# Side-chain replacements in a minibinder against a riboflavin biosynthesis protein

The starting design is a helical, 65-residue minibinder set against a riboflavin biosynthesis protein from Gammaproteobacteria.

Target sequence, possibly one domain of the protein: MKLIRGLINLQSQPSACVATIGNFDGVHLGHRAIVERLIKKAKQLGLPSCVLVFEPHPKEFFMGDQCPPRLSCFREKYQQLSQLGIDKLVVLQFNQALREMDAADFVNDILIEKLKIKHLVVGDDFRFGHRRQGNFQLLERMASGQYTLEPTHSILVDGERVSSTLIRQKLASGELEFAEKMLGRRYSMSGKVGYGQQLGRTLNFPTANVAIKRRRIPLSGVFLVKCRWLQEGVEQQAWGAANCGSRPTVDGNNYRLEVHLLGVSPTLYGIELSVDFLASIRAEQKFAGIDELKAQIAKDISQAKALIQKVDISR

Starting binder: MNRFYIEIMEEYGFSRRMQERAYPEFLDYLRENYSEEEIREIYRDYGAFRRALGRFLGEEFALGD

Co-folded model of the target and the binder:
């Protein structure tokens, strides 16, 4: 998959394409259905498939701390989209020029002139620009033989519309099985391991502190996880207990992902750790002292071991 | 136009032209999503006004969920 950053690098692209536009947060089953339609049409027309995204997500810019947390950081989104077989990922900065742009000018100047679309695939919830006219109906009116337009429809899982919003809600409530059904995979986060908390070492529960590279995460509490990492080019895996917690700071909350591996004590500092979330163990708790904390950690580990017997490990 | 609206839209870098075009749609958004009592509270409190306007603008650029 070719990564194209910014309008300048987009203007240097000579070929027409089949395109879709969205945030693709979590690359869930609804997003995968759009991408499958995109690739199928691109193959029929003999053109490259292209996904157009913005960074930051527009909602993140306008809502700030009121915006729900991302399902995927940009690196994770890139990897997930690349695995689907897309030819091009175009990333535009959601800057003042883009915010000020009329929806019609976005279609003419970006989609038609720069991206050179011949076919556009968008969801029925697509909105871009002001005046409520930056929608599917505008895209139909502006086509005028320059491109063709294909809608996509919602994907249902257990009668519920698959969406990034609903997945965030399910993750926040600890309903990981529903989130997995909507994503088509276990929810996962990855990052480099730093030093754990010194208290964890003092308590004989060494932890890996995973660099999550985002301000907020959609999970809170203690979870059964399955972790993966490379050691000398060989994939390793182990079960673990993960703590997803927040701490107040001067700039708001600071979110953490801390993992204790079960039955192994590898050296993980500086290694990329993949963390798959399988089951909720408990909500976050405050403890009166160190003895209560140690007792609860022992219970969490026992519960994690018990849950392993119930979870399908054939993934 | 409401003074909180103008101040926030200028902070986001929107021209006066764009502010004037979006304002009627923001008022419609408030009526569609809030009670009359909630709208009165929104007009009294800058933080509440900023949150409501931010949600509106976020929905005007909803690229897909």
């Amino acid at each position: 998959m070719k990564l194209i950053r910014g309008l300048i690098n987009l203007q240097s692209q000579p070929s027409a394409c089949v395109a879709t536009i969205g945030n693709f947060d979590g690359v869930h089953l609804g997003h995968r259905a759009i991408v499958e339609r995109l690739i199928k049409k691109a193959k029929q027309l003999g053109l490259p498939s292209c996904v157009l995204v913005f960074e930051p997500h527009p909602k993140e810019f306008f809502m700030g701390d009121q915006c729900p947390p991302r399902l995927s950081c940009f690196r994770e989104k890139y990897q997930q989209l690349s695995q689907l077989g897309i030819d091009k990922l175009v990333v535009l900065q959601f800057n003042q020029a883009l915010r000020e742009m009329d929806a019609a000018d976005f279609v003419n100047d970006i989609l038609i002139e720069k991206l050179k679309i011949k076919h556009l695939v968008v969801g029925d919830d697509f909105r871009f620009g002001h005046r409520r006219q930056g929608n599917f109906q505008l895209l139909e009116r502006m086509a005028s033989g320059q491109y063709t337009l294909e809608p996509t429809h919602s994907i249902l899982v257990d009668g519920e519309r698959v969406s990034s919003t609903l997945i965030r809600q399910k993750l926040a409530s600890g309903e990981l099985e529903f989130a997995e059904k909507m994503l088509g995979r276990r929810y996962s986060m990855s990052g480099k391991v730093g030093y754990g908390q010194q208290l964890g070492r003092t308590l004989n529960f060494p932890t890996a502190n995973v660099a999550i590279k985002r301000r907020r995460i959609p999970l809170s509490g203690v979870f059964l996880v399955k972790c993966r990492w490379l050691q000398e080019g060989v994939e390793q895996q182990a079960w673990g207990a993960a703590n997803c917690g927040s701490r107040p700071t001067v700039d708001g909350n600071n979110y953490r992902l801390e993992v204790h591996l079960l039955g192994v004590s590898p050296t993980l500092y500086g290694i990329e750790l993949s963390v798959d979330f399988l089951a909720s163990i408990r909500a976050e708790q405050k403890f009166a002292g160190i003895d209560e904390l140690k007792a609860q950690i022992a219970k969490d580990i026992s519960q994690a071991k018990a849950l392993i017997q119930k979870v399908d490990i054939s993934r | 136009m409401n003074r909180f609206y103008i101040e926030i839209m200028e902070e986001y870098g929107f021209s006066r032209r764009m502010q004037e075009r979006a304002y009627p749609e923001f008022l419609d958004y408030l009526r569609e999503n809030y009670s009359e009592e909630e709208i009165r509270e929104i007009y009294r409190d800058y933080g509440a006004f900023r949150r409501a306007l931010g949600r509106f603008l976020g929905e005007e650029f909803a690229l897909g969920d």

The binder's Y12, F14 and L57 gather around target F62, while the binder's own F61, on helix 4, sits among target P58, F62, F94 and F128. Helix 2 runs past target E100, D102 and the H130–R132 loop. The binder's tail follows target R127 and ends near S164 and T165.

All structures and outcomes here are computed, so each verdict on binding is a prediction from a modeled interface. Each trial is made from, and compared with, the best design so far, called the reference.

## Trial 1: A22H

Binder A22, on helix 2, only grazes target H130. Histidine here brings a large predicted gain, and A22H enters the reference. H22 makes just a glancing contact with target G129, so the contacts leave the size of the effect unexplained.

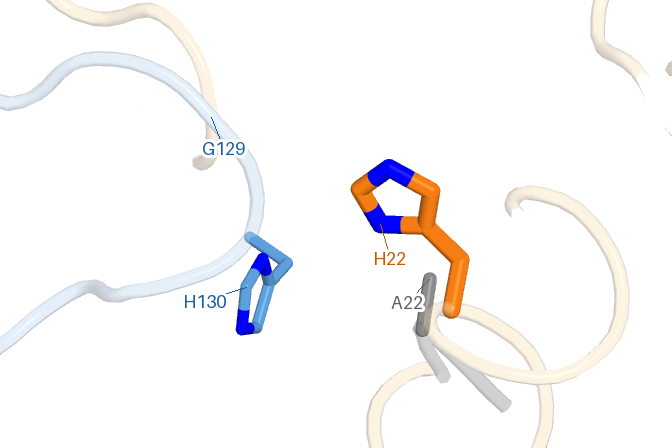
A22H beside target G129 and H130, with the old side chain gray, the new one orange and target residues blue. Throughout, dashed lines are the polar contacts of just the one model drawn; some don't hold up in repeat predictions, and the text doesn't count them.

## Trial 2: E60D

On helix 4, binder E60 rests against target H130 and shares a backbone hydrogen bond with G129. Shortening it to aspartate causes a large predicted loss, so E60 stays.

D60 keeps both contacts and adds packing and a hydrogen bond to target R131, but binder E59 loses its salt bridge to target K59. The shorter acid may make its new contacts at its neighbor's expense.

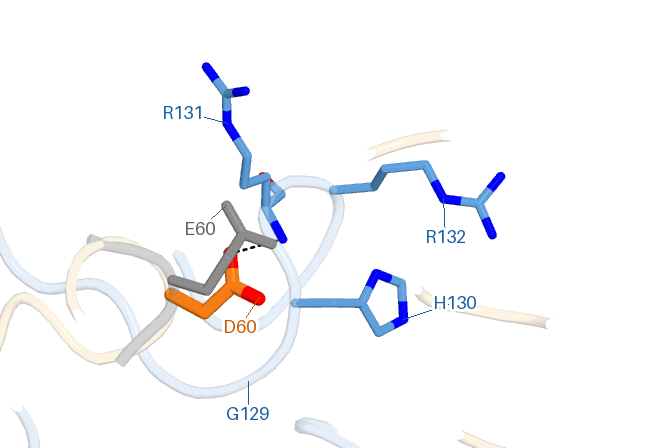
E60D with target G129, H130, R131 and R132.

## Trial 3: Y12A

Binder Y12, on helix 1, lies against target F61 and F62. It hydrogen-bonds to the F62 backbone and, through its own backbone, to target R99. Cutting it to alanine gives a large predicted loss and is set aside. The variant cannot be placed reliably, which suggests that the ring helps anchor the binder.

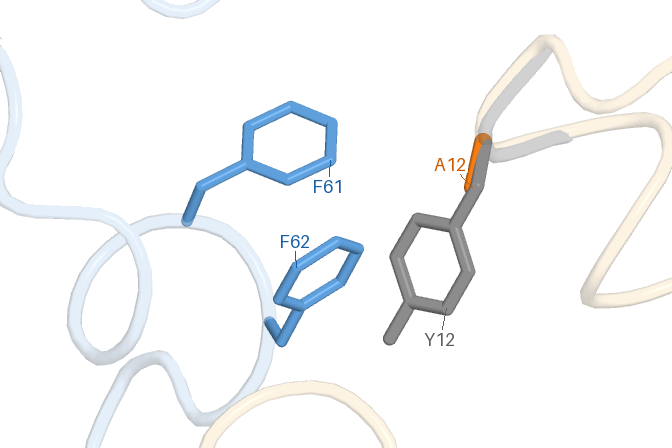
Y12A overlaid on the reference pose, with target F61 and F62.

## Trial 4: F61D

Aspartate replaces binder F61, which nestles among target P58, F62, F94, R99, F128 and G129. The predicted loss is large, and the reference stands. No dependable binding arrangement emerges, probably because a small charged group fills this largely hydrophobic pocket poorly and is costly to strip of water.

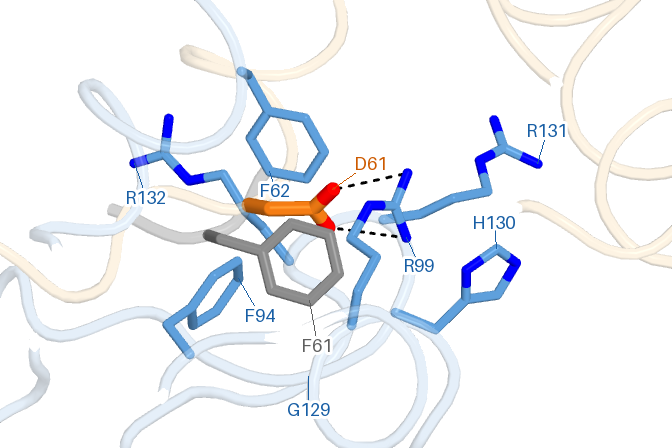
Binder F61D with target F62, F94, R99 and the G129–R132 loop.

## Trial 5: E59G

Binder E59, on helix 4, forms a salt bridge with target K59 in the reference. A large predicted loss follows its replacement by glycine, so E59 is retained. The variant's position on the target is uncertain. Removing the charge pair could be responsible, as could glycine's tendency to destabilize helices.

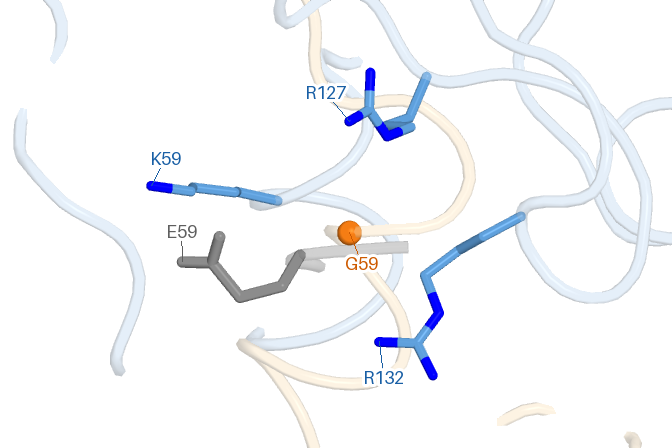
E59G near target K59, R127 and R132.

## Trial 6: L57F

Phenylalanine takes the place of binder L57, a helix 4 residue touching target F62. The result is a large predicted loss, and leucine remains. There is no trustworthy pose to inspect, but a rigid, bulkier ring may crowd the binder side chains already around target F62.

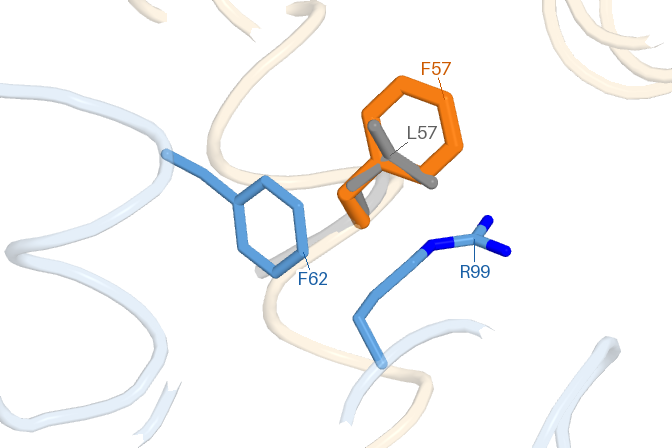
L57F beside target F62 and R99.

## Trial 7: G64D

In the binder's tail, G64 only brushes target N23 and D125. Aspartate yields a predicted gain and joins A22H in the reference.

D64 packs against target G22 and N23 and hydrogen-bonds to H31 and the backbone of N23 and F24. Binder L63 also gains a backbone hydrogen bond with target R127, while binder D65 loses its contacts with target S164. Backbone amides and histidine are good partners for a carboxylate, which likely explains the benefit.

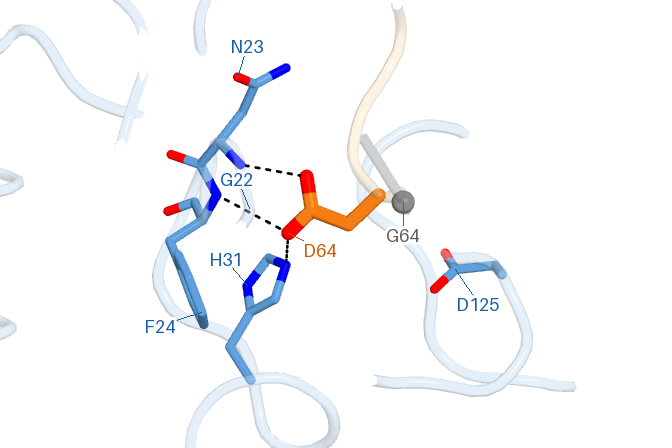
G64D among target G22, N23, F24, H31 and D125.

## Trial 8: Y12F+L63M

Binder Y12 covers target F61 and F62, while binder L63, in the tail, touches target I21, G22, F54 and F128. With phenylalanine and methionine in their respective places, predicted binding is about the same, and neither is adopted.

F12 keeps the ring packing without the hydrogen bond to target F62. M63 trades target I21 for F126. Both positions seem to accept a similar hydrophobic group, although opposing effects could be canceling.

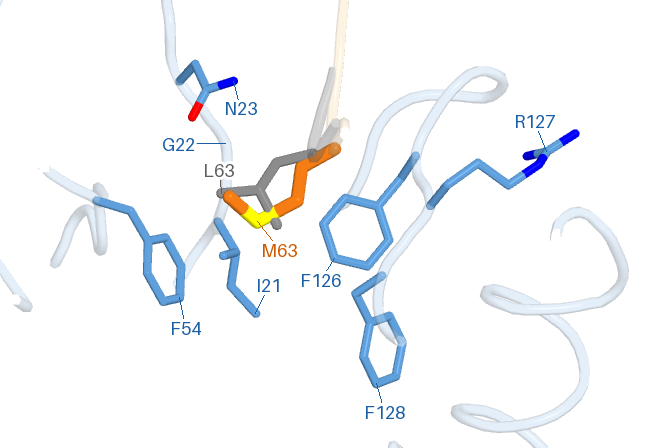
L63M with target I21, G22, F54, F126 and F128.

## Trial 9: E25S+F61Y

Binder E25, on helix 2, skims target H130 and R131, and binder F61 occupies the pocket by target P58, F62, F94, R99 and F128. Serine at 25 and tyrosine at 61 together produce a predicted gain, and both are carried forward.

Y61 preserves most of the packing and hydrogen-bonds to the backbone of target R99, while S25 scarcely reaches target R132. Binder E59 gains a salt bridge and a backbone hydrogen bond to target R127. The tyrosine hydroxyl is a plausible contributor, but neither replacement is tested alone.

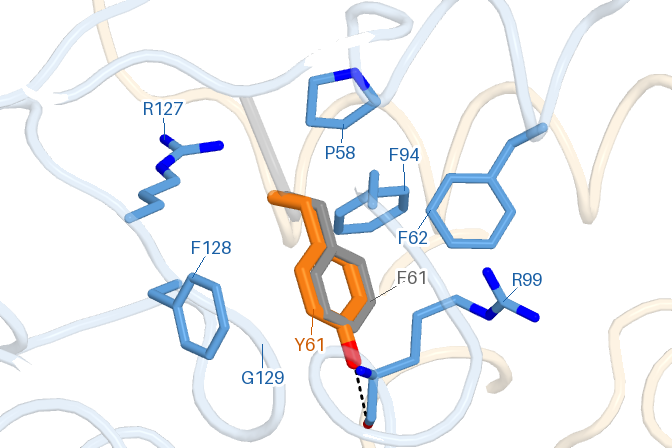
Binder F61Y among target P58, F62, F94, R99 and F128.

## Trial 10: R17Y

From helix 2, binder R17 forms a salt bridge with target E100 and hydrogen-bonds to its backbone. Tyrosine leaves the prediction essentially level, so arginine stays. Y17 hydrogen-bonds to target D102 instead, and binder R21 loses its salt bridge to that residue. This acidic patch appears to accept more than one polar arrangement.

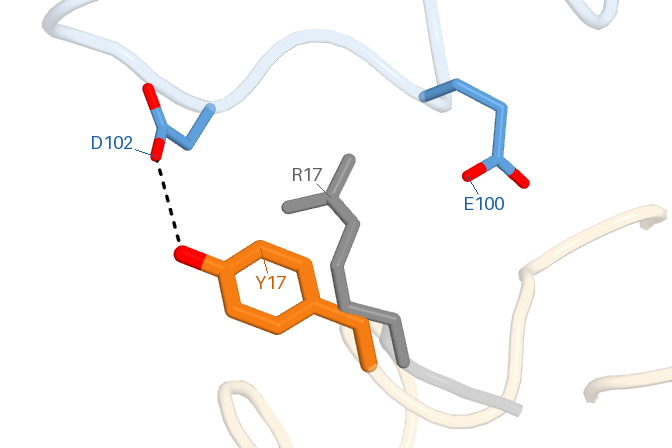
R17Y beside target E100 and D102.

## Trial 11: D65Q

The binder's terminal D65 touches target S163 and hydrogen-bonds with H28, S164 and T165. Glutamine leads to a predicted loss and is dropped.

Q65 moves to a different site, against target I21, I34, V122 and F126, with new hydrogen bonds nearby. Meanwhile, binder E59 lets go of target R127, and binder H22 of target G129. The new contacts apparently fail to repay the rearrangement.

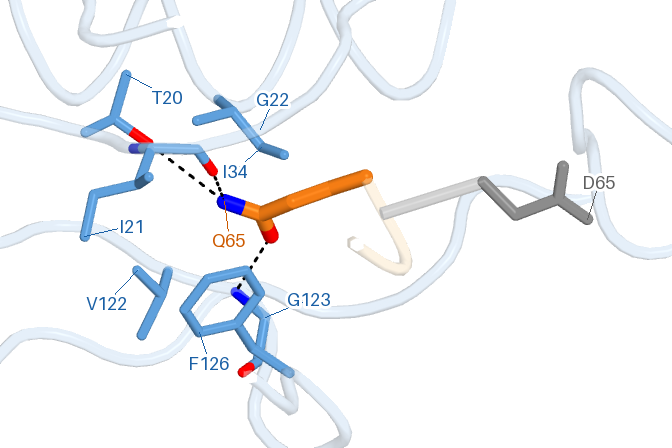
D65Q with target T20, I21, I34, V122, G123 and F126.

## Trial 12: R55A

Binder R55, on helix 4, makes only marginal contact with target M63. Trimming it to alanine gives neither a predicted gain nor a loss, and the reference is unchanged. A55 is just as peripheral, suggesting that the arginine adds little. Binder E59's backbone hydrogen bond to target R127 disappears without evident cost.

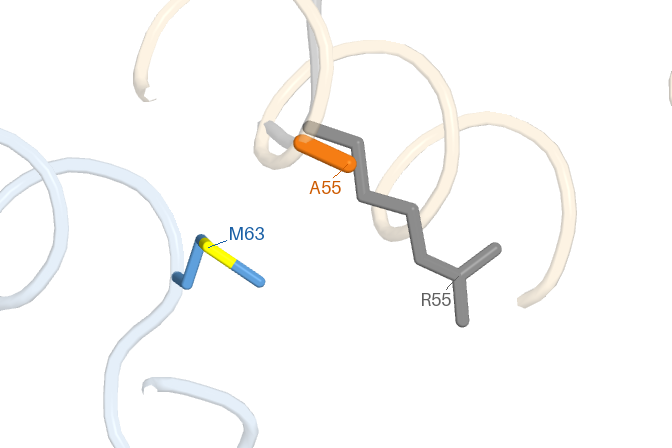
R55A next to target M63.

## Trial 13: Y12W

Tryptophan replaces binder Y12, whose ring lies on target F61 and F62. Predicted binding holds roughly steady, and tyrosine is kept.

W12 covers the same pair without the hydrogen bond to F62. Other contacts shift: binder R17 gains a salt bridge to target D105, for example, while binder Y61 loses its hydrogen bond to target R99. Alongside the alanine and phenylalanine variants, this points to aromatic packing as the main role of position 12.

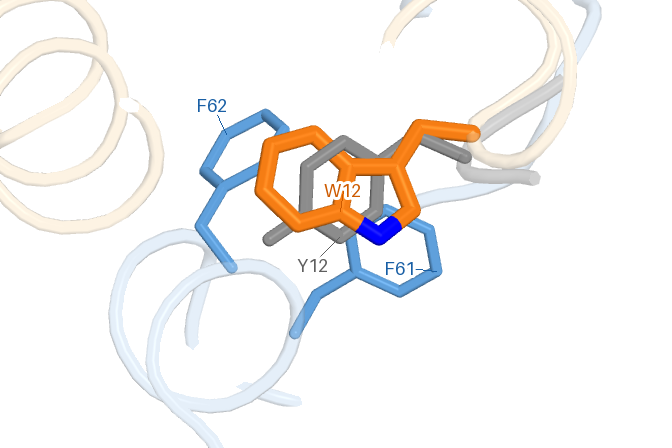
Y12W against target F61 and F62.

## Trial 14: E60L+Y61L

Binder E60 shares a backbone hydrogen bond with target G129, and binder Y61 fills the aromatic pocket while bonding to target R99. Changing both to leucine incurs a large predicted loss, so the pair is discarded.

L60 keeps the backbone bond. L61 still touches target P58, F94 and F128 but gives up F62, G129 and the R99 hydrogen bond, and binder M18 and H22 lose packing too. An underfilled pocket is a reasonable explanation, though E60D shows that position 60 is also sensitive.

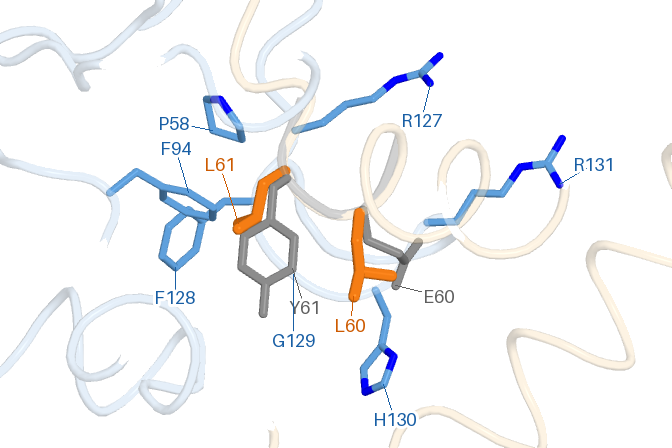
E60L+Y61L with target P58, F94 and the R127–R131 loop.

## Trial 15: R17V+R55F

Valine replaces binder R17, the partner of target E100, and phenylalanine replaces binder R55, at the fringe of target M63. This combination registers a predicted loss and is not kept.

F55 settles against target M63 and Q66, but V17 has no stable target contact. Since tyrosine is tolerated at 17, the cost may lie in losing polar contact there altogether, although F55 cannot be ruled out.

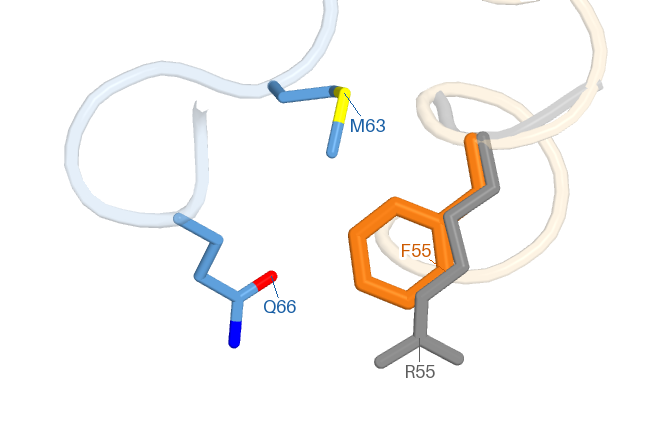
R55F beside target M63 and Q66.

## The resulting design: A22H+E25S+F61Y+G64D

The best design overall is the reference from trial 9, with a confidently modeled interface and a large predicted gain over the start.

Final binder: MNRFYIEIMEEYGFSRRMQERHYPSFLDYLRENYSEEEIREIYRDYGAFRRALGRFLGEEYALDD

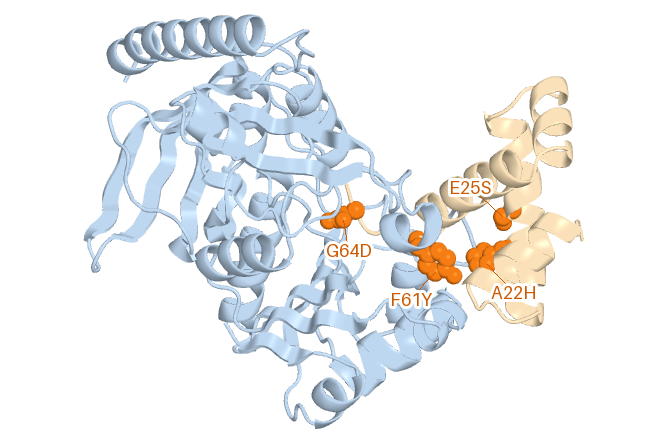
The final complex, with the target pale blue, the binder pale orange and the side chains of A22H+E25S+F61Y+G64D as orange spheres.

## What this target wants from a binder

The predictions favor a hydrophobic cluster around target F62: an aromatic ring at binder position 12, leucine at 57 and an aromatic ring at 61, where tyrosine paired with S25 does best. In the tail, binder position 63 appears to take leucine or methionine.

Around that cluster, they favor histidine at binder position 22 and well-placed acids. Binder E59 pairs with target K59 and R127, position 60 prefers glutamate to aspartate, binder D64 meets target N23, F24 and H31, and binder D65 holds target S164 and T165. Binder position 17 accepts arginine or tyrosine, and 55 needs no more than alanine.

The binder replacements to avoid, on these predictions, are alanine at 12, phenylalanine at 57, glycine at 59, aspartate at 60 or 61 and glutamine at 65, along with the pairs E60L+Y61L and R17V+R55F.